# Fitting a minibinder to a lipocalin-like protein

Our target is a lipocalin-like domain-containing protein from Zhouia amylolytica. The site we are looking at spans stretches of strand, nearby loops and a bit of helix, and it mixes hydrophobic side chains with acidic ones.

Here is the target: MKLYKIMILLLTMSTMIGCENDDSDDTISGTYQGTFTVTDPEGQTFTEDVTVIFSGNQYSSSLRGSGSYIQKSKTMIFSDKNIWTAEFDWGLILNGVYAYEFGKNSLRLTKGNGEQFPTYQYDLVKSE

And here is our starting binder, 64 residues long: PPLSKREQFLVDSAAAYIAKGKEVPEWLQPPMRGNVELWRRVREVFRDDPEKLARVEAAEAEVQ

A model of the two together, with the target as the first chain:
């Protein structure tokens, strides 16, 4: 089944973006559902249910954030188009640079390392 | 009324820093600033601990 071709045979299940000449469906598209988890440096957590819809170069979160995104080899960059004027943790908005892990039907997005600020993580599964 | 999951997280985070004698970190200050109910819940965590209650009072004043 491989359109493959190249060096990426080792990682066929965990799709890597950018350098691969594999035309398998590395582009994120469709509806993903799961959890958004915030973990503070002291280990406290909270989790919210979230749906993120990807269509073309656009995204929309059921929680906070919508706009355009760019998918790079190891990161995704979200550009939220909304105006946020309230005092709150900007990390709660799906916006900016996230490390991602993209599987057959899964997507994990992670921002932060948990040292000085919370870690913000999306754990998503494609629903349809 | 019960706190939302996020509100409970804020209370738990603040309580953890105060229990360890640490300053409330910058990321936690805006959501806690002026939120009388969240600070009241933090005090409840330490209701039987006058020393830590004093830390809560100082922390709230500093965050304001």
């Amino acid at each position: 089944m491989k359109l493959y071709k190249i060096m990426i045979l080792l990682l066929t299940m965990s799709t890597m973006i950018g350098c691969e000449n594999d035309d398998s469906d590395d582009t994120i598209s469709g509806t993903y559902q799961g959890t958004f988890t915030v973990t503070d440096p002291e280990g406290q957590t909270f989790t919210e249910d979230v749906t993120v819809i990807f269509s073309g170069n656009q995204y929309s979160s059921s929680l906070r954030g919508s706009g355009s995104y760019i998918q790079k080899s190891k990161t995704m960059i979200f550009s939220d188009k909304n105006i946020w004027t309230a005092e709150f943790d900007w990390g709660l908005i799906l916006n900016g640079v996230y490390a991602y892990e993209f599987g057959k039907n899964s997507l994990r997005l992670t921002k932060g390392n948990g040292e000085q600020f919370p870690t913000y993580q999306y754990d998503l599964v494609k629903s349809e | 009324p019960p706190l939302s999951k996020r509100e409970q997280f804020l209370v738990d985070s603040a309580a953890a820093y105060i229990a360890k004698g640490k300053e409330v970190p910058e990321w936690l200050q805006p959501p806690m600033r002026g939120n009388v109910e969240l600070w009241r819940r933090v005090r409840e965590v330490f209701r039987d601990d006058p020393e830590k209650l004093a830390r809560v009072e100082a922390a709230e004043a500093e965050v304001q």

Every structure and binding effect we discuss is computed; none is measured.

The binder lays its first helix across the site, from target F46 and L92 at one end to target E42 at the other, and the loop that follows adds further contacts. Each round makes one substitution in the binder and compares the result with the running best.

## Round 1: R6W

We begin in the first helix with R6W. The arginine rests against target F46 and L92. With tryptophan there, the binder is predicted to be a far stronger hit than the starting design, and it becomes our running best.

W6 keeps both partners and adds target V38 and D89. Next door, binder K5 now touches target F46 and hydrogen-bonds to the backbone of target T47. The broad indole ring probably covers this largely hydrophobic patch better than a flexible, charged chain does.

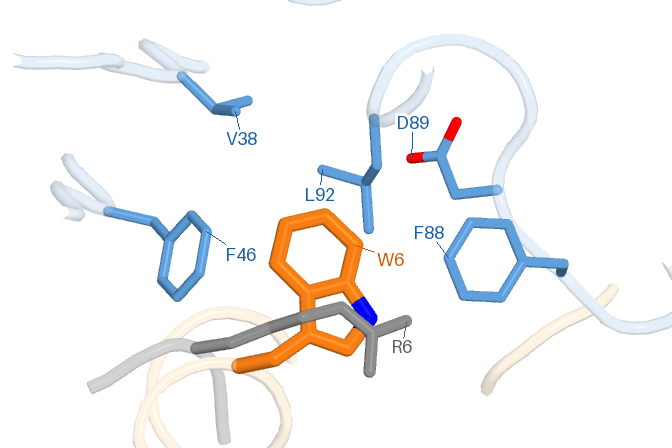
R6W, with the old side chain in gray, the new one in orange, and target V38, F46, F88, D89 and L92 in blue. Dashes in these pictures mark polar contacts in a single prediction; the text follows the consensus of the predictions, so the two can differ.

## Round 2: D12N

Next the binder is altered by D12N, at a helix position touching target Q44. Its predicted grip tightens, so we carry N12 forward.

The asparagine touches the same glutamine, so contacts alone don't explain the gain. Shedding a negative charge may help beside such an acidic site.

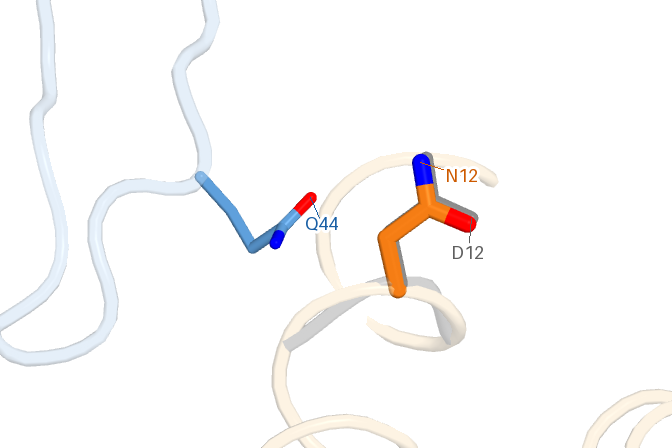
D12N beside target Q44.

## Round 3: S13N

One step along, binder S13 hydrogen-bonds to target D40. Swapped into the running best, S13N is predicted to impair binding severely, and serine stays.

The variant cannot be placed reliably on the target, so we have no new contacts to read. Perhaps the longer side chain cannot fit where a small hydroxyl reaches the aspartate.

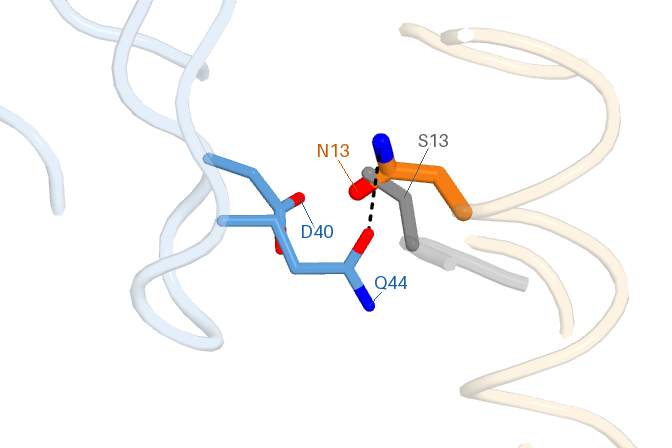
S13N with target D40 and Q44.

## Round 4: K20F

K20F changes the end of the helix, where the lysine lies against target E42 and forms a salt bridge with it. This binder is modelled as a far weaker hit than the running best.

Its position on the target is uncertain. Phenylalanine has no charge to offer the glutamate, which is the likely problem.

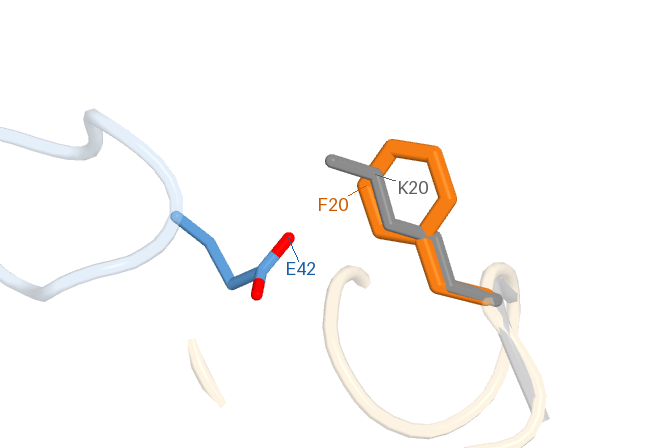
K20F laid onto the earlier design's pose, beside target E42.

## Round 5: F9L

Binder F9 sits at the heart of the interface, among target V38, D40, Q44, T45 and F46. We alter it by F9L, and the computed grip loosens.

Leucine keeps most of those neighbours but loses target D40, and binder A16 and K20 no longer nestle against target E42. A smaller side chain here may change how the whole helix sits.

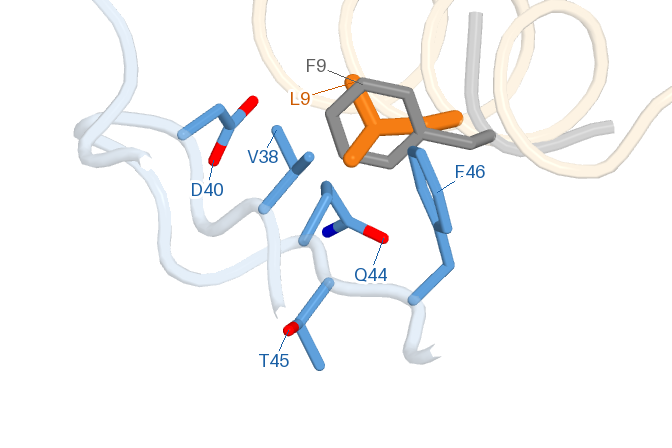
F9L among target V38, D40, Q44, T45 and F46.

## Round 6: A16R

Now take A16R, which puts a positive charge where a helix alanine touches target E42. In the running best, this substitution is expected to impair binding.

R16 still touches the glutamate, but makes no salt bridge. Binder N12, S13 and the backbone of F9 gain hydrogen bonds to target Q44, while binder K20 loses its close fit against target E42. The arginine may crowd that lysine, and the extra hydrogen bonds apparently don't compensate.

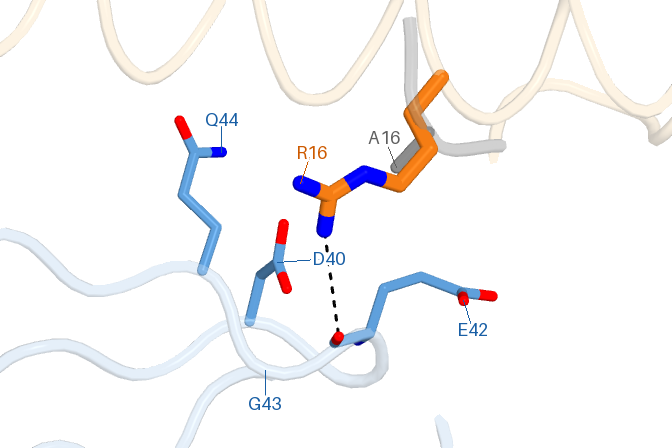
A16R with target D40, E42, G43 and Q44.

## Round 7: K20I

K20I puts isoleucine in place of the lysine paired with target E42. The prediction is a much weaker hit than the running best.

No dependable bound arrangement emerges. As with phenylalanine, we can suspect the missing salt bridge.

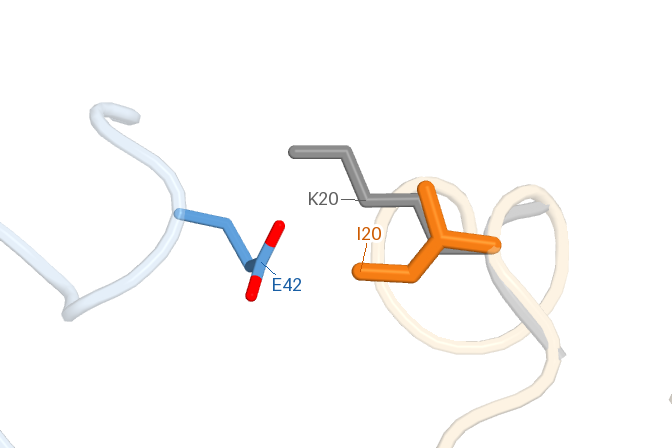
K20I overlaid on the earlier design's pose, near target E42.

## Round 8: F9I

With F9I, we replace the ring that lies among target V38, D40, Q44, T45 and F46. The binder's modelled grip loosens sharply.

We cannot say with confidence where this variant sits. Isoleucine lacks the flat ring and branches close to the backbone, which may make it a poorer fit even than leucine.

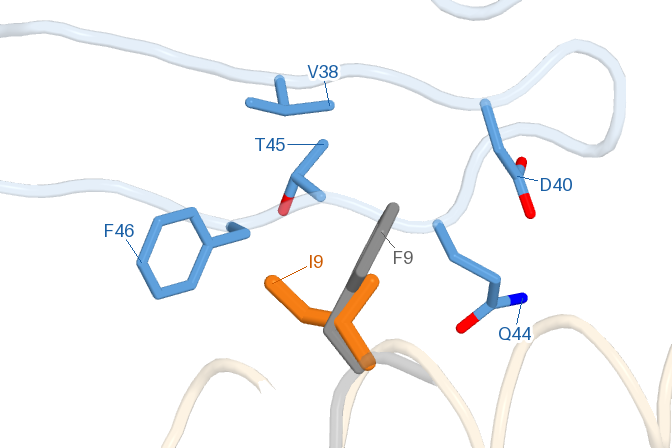
F9I laid onto the earlier design's pose, with target V38, D40, Q44, T45 and F46.

## Round 9: W27R

Let's move to the binder's loop, where W27 meets target D40, P41, F117 and P118. Introduced into the running best, W27R greatly impairs predicted binding.

Of those partners, arginine keeps only P118. Binder P30 picks up target E87, but binder K5 loses its hydrogen bond to target T47. The target's prolines and phenylalanine probably need a broad aromatic face to lie against.

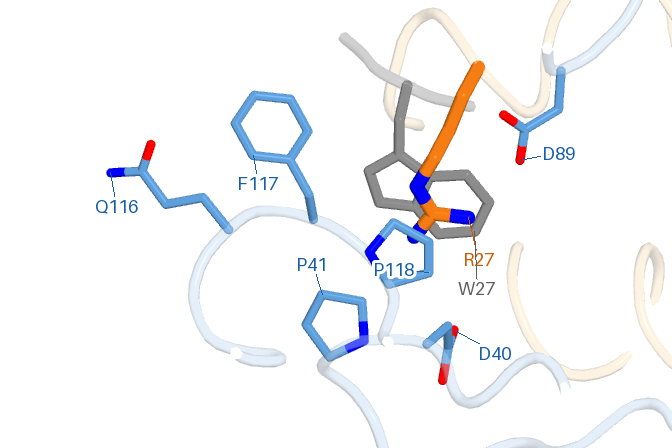
W27R with target D40, P41, D89, Q116, F117 and P118.

## Round 10: P31K

P31K changes a loop proline that has no consistent contact with the target. The resulting binder is predicted to be a stronger hit than the running best, and K31 joins W6 and N12.

The lysine reaches target D89 and forms a salt bridge. That added charge pair is the likely source of the gain, and it costs no existing contact.

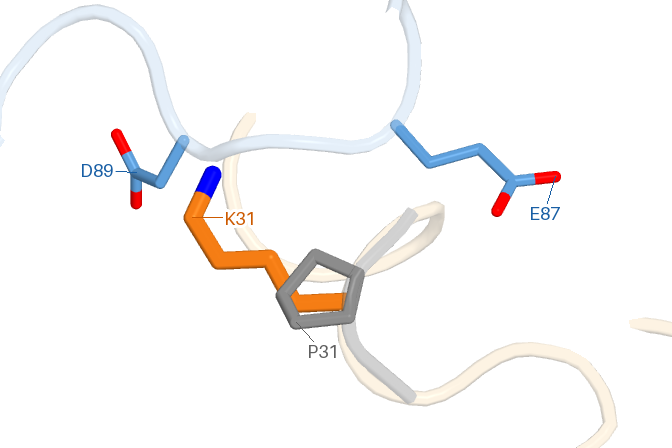
P31K near target E87 and D89.

## Round 11: A16F

In the running best, A16 now touches both E42 and Q44 of the target. We alter it by A16F, and the predicted grip becomes far looser.

F16 touches only the glutamate. Binder N12 loses target Q44, and binder K20 again loses its snug contact with target E42. Together with the arginine result, this suggests there is little room at position 16.

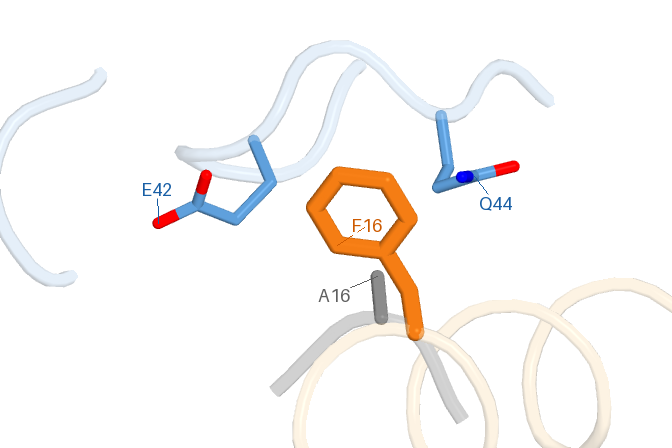
A16F beside target E42 and Q44.

## Round 12: W6R

W6R restores the original arginine where tryptophan covers target V38, F46, D89 and L92. Swapped into the running best, it is computed to impair binding heavily.

Arginine keeps target F46 and forms a salt bridge with D89, but gives up V38 and L92. The hydrogen bond from binder K5 to target T47 goes too. Here, hydrophobic coverage seems worth more than a charge pair.

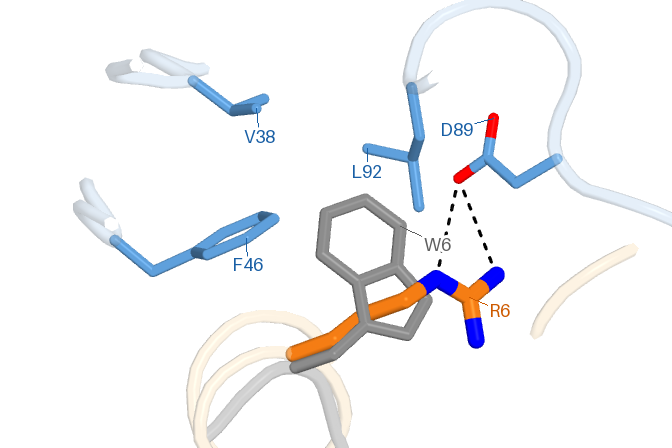
W6R with target V38, F46, D89 and L92.

## Round 13: W6F

What about a different aromatic on that same patch? The binder with W6F is predicted to be a far weaker hit than the running best.

Phenylalanine holds on to target F46, D89 and L92, but misses V38, just as arginine does. The reach of the larger indole appears to matter.

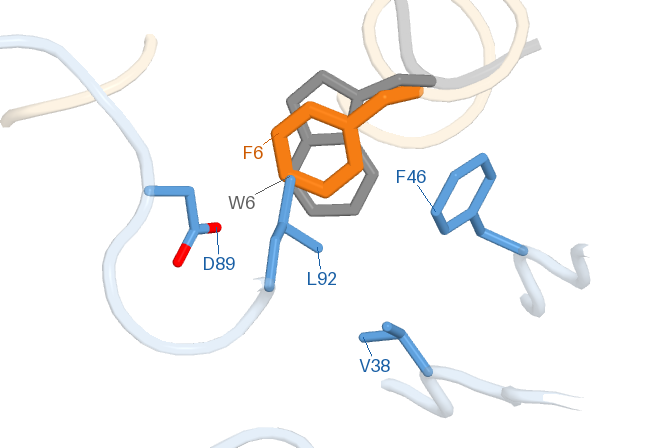
W6F against target V38, F46, D89 and L92.

## Round 14: W27Y

The binder is next altered by W27Y, at the loop tryptophan touching target D40, P41, F117 and P118. Its grip is expected to loosen.

Tyrosine retains all of these but D40. That fits a milder setback than with arginine: a smaller ring probably does part of the tryptophan's job.

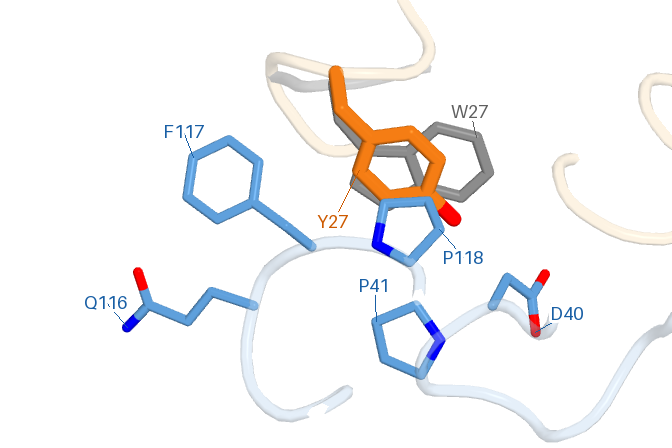
W27Y with target D40, P41, Q116, F117 and P118.

## Round 15: S13N

S13N comes up again, now with binder K31 present and the serine still hydrogen-bonded to target D40. In this running best, the substitution severely impairs modelled binding.

Once more, the bound position is unresolved. The added salt bridge apparently cannot make up for losing the serine.

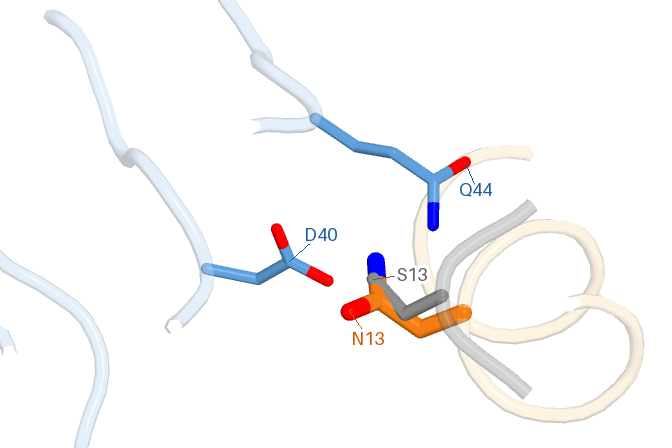
S13N beside target D40 and Q44.

## Round 16: F9Y

F9Y adds a hydroxyl to the ring seated among target V38, D40, Q44, T45 and F46. We get a far weaker predicted hit than the running best.

Tyrosine keeps all those partners, though binder W6 loses target V38. The hydroxyl may be awkward to bury, or it may nudge the neighbouring tryptophan aside.

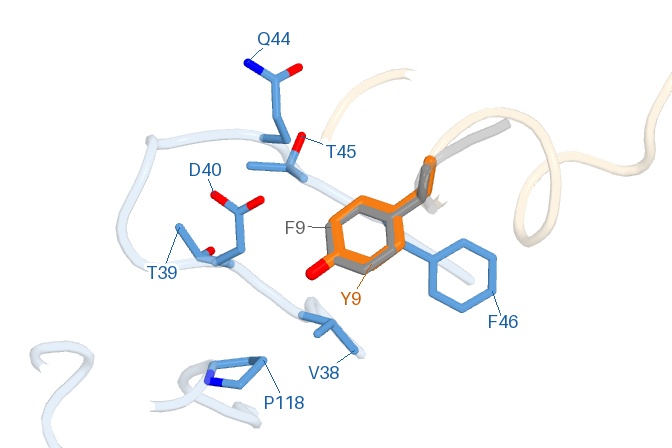
F9Y among target V38, T39, D40, Q44, T45, F46 and P118.

## Round 17: F9W

We alter the same phenylalanine, with the same target neighbours, by F9W. The computed grip loosens greatly.

Yet tryptophan keeps every partner and adds a hydrogen bond to the backbone of target Q44. The contacts don't account for this result, though the larger ring may strain the fit.

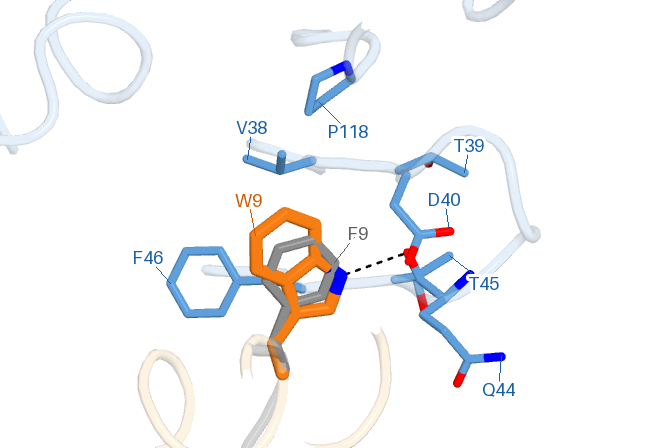
F9W among target V38, T39, D40, Q44, T45, F46 and P118.

## Round 18: K20V

K20V trades the lysine that bridges to target E42 for valine. Placed in the running best, it is predicted to impair binding drastically.

The variant has no trustworthy placement on the target. Hydrophobic side chains of different shapes fare alike here, which points to the lost charge as the common cause.

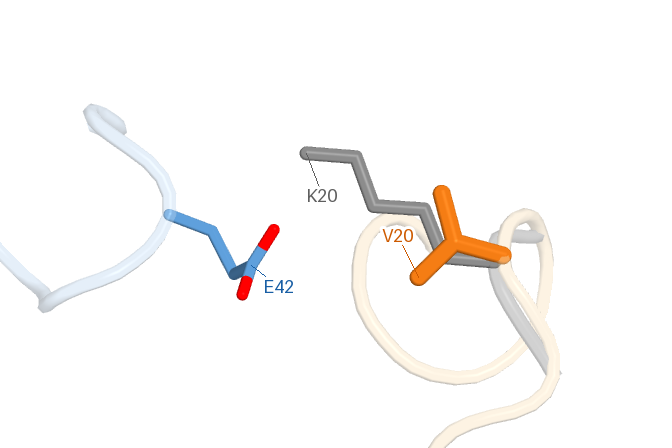
K20V superimposed on the earlier design's pose, beside target E42.

## Round 19: N12Y

N12Y puts an aromatic ring where the binder's asparagine touches target Q44. This binder is modelled as a much weaker hit than the running best.

Tyrosine still touches the glutamine, so the contacts leave the loss unexplained. Its bulk may suit this polar spot poorly.

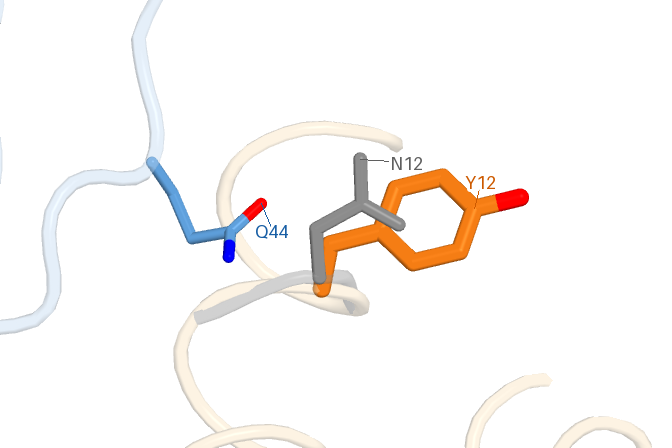
N12Y beside target Q44.

## What this target wants

The best design overall carries R6W, D12N and P31K. It is predicted to bind far better than the start, and its interface is modelled with confidence.

Here is its sequence: PPLSKWEQFLVNSAAAYIAKGKEVPEWLQPKMRGNVELWRRVREVFRDDPEKLARVEAAEAEVQ

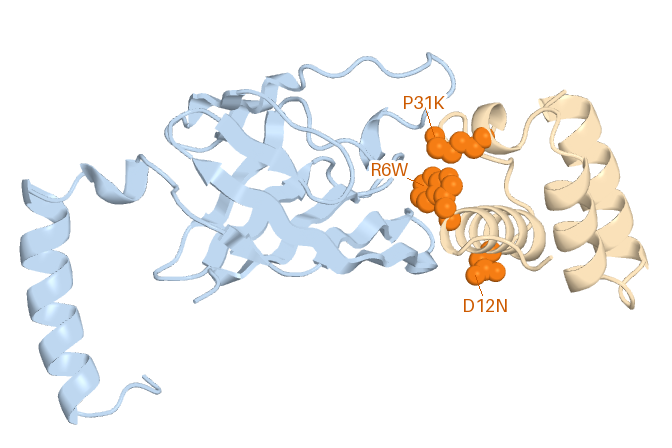
The final complex, with the target in pale blue, the binder in pale orange, and the side chains from R6W, D12N and P31K as orange spheres.

So what should you take away? The predictions favor three aromatic anchors on the binder: tryptophan at 6 over target V38, F46 and L92, phenylalanine at 9 against the strands, and tryptophan at 27 against target P41, F117 and P118. The particular ring matters, since every other aromatic tried at these positions does worse.

Around the anchors, they favor lysines that pair with the target's acids: binder K20 with target E42, and binder K31 with target D89. Binder K22 also bridges to target E42, and binder K5 reaches the backbone of target T47, though neither lysine is varied here. In the middle of the helix, they favor compact side chains: a neutral asparagine at 12, a serine at 13 to hydrogen-bond with target D40, and an alanine at 16.

They argue against extra bulk at binder positions 12, 13 and 16, against hydrophobic replacements at 20, and against trading an aromatic anchor away, even for a new salt bridge or hydrogen bond.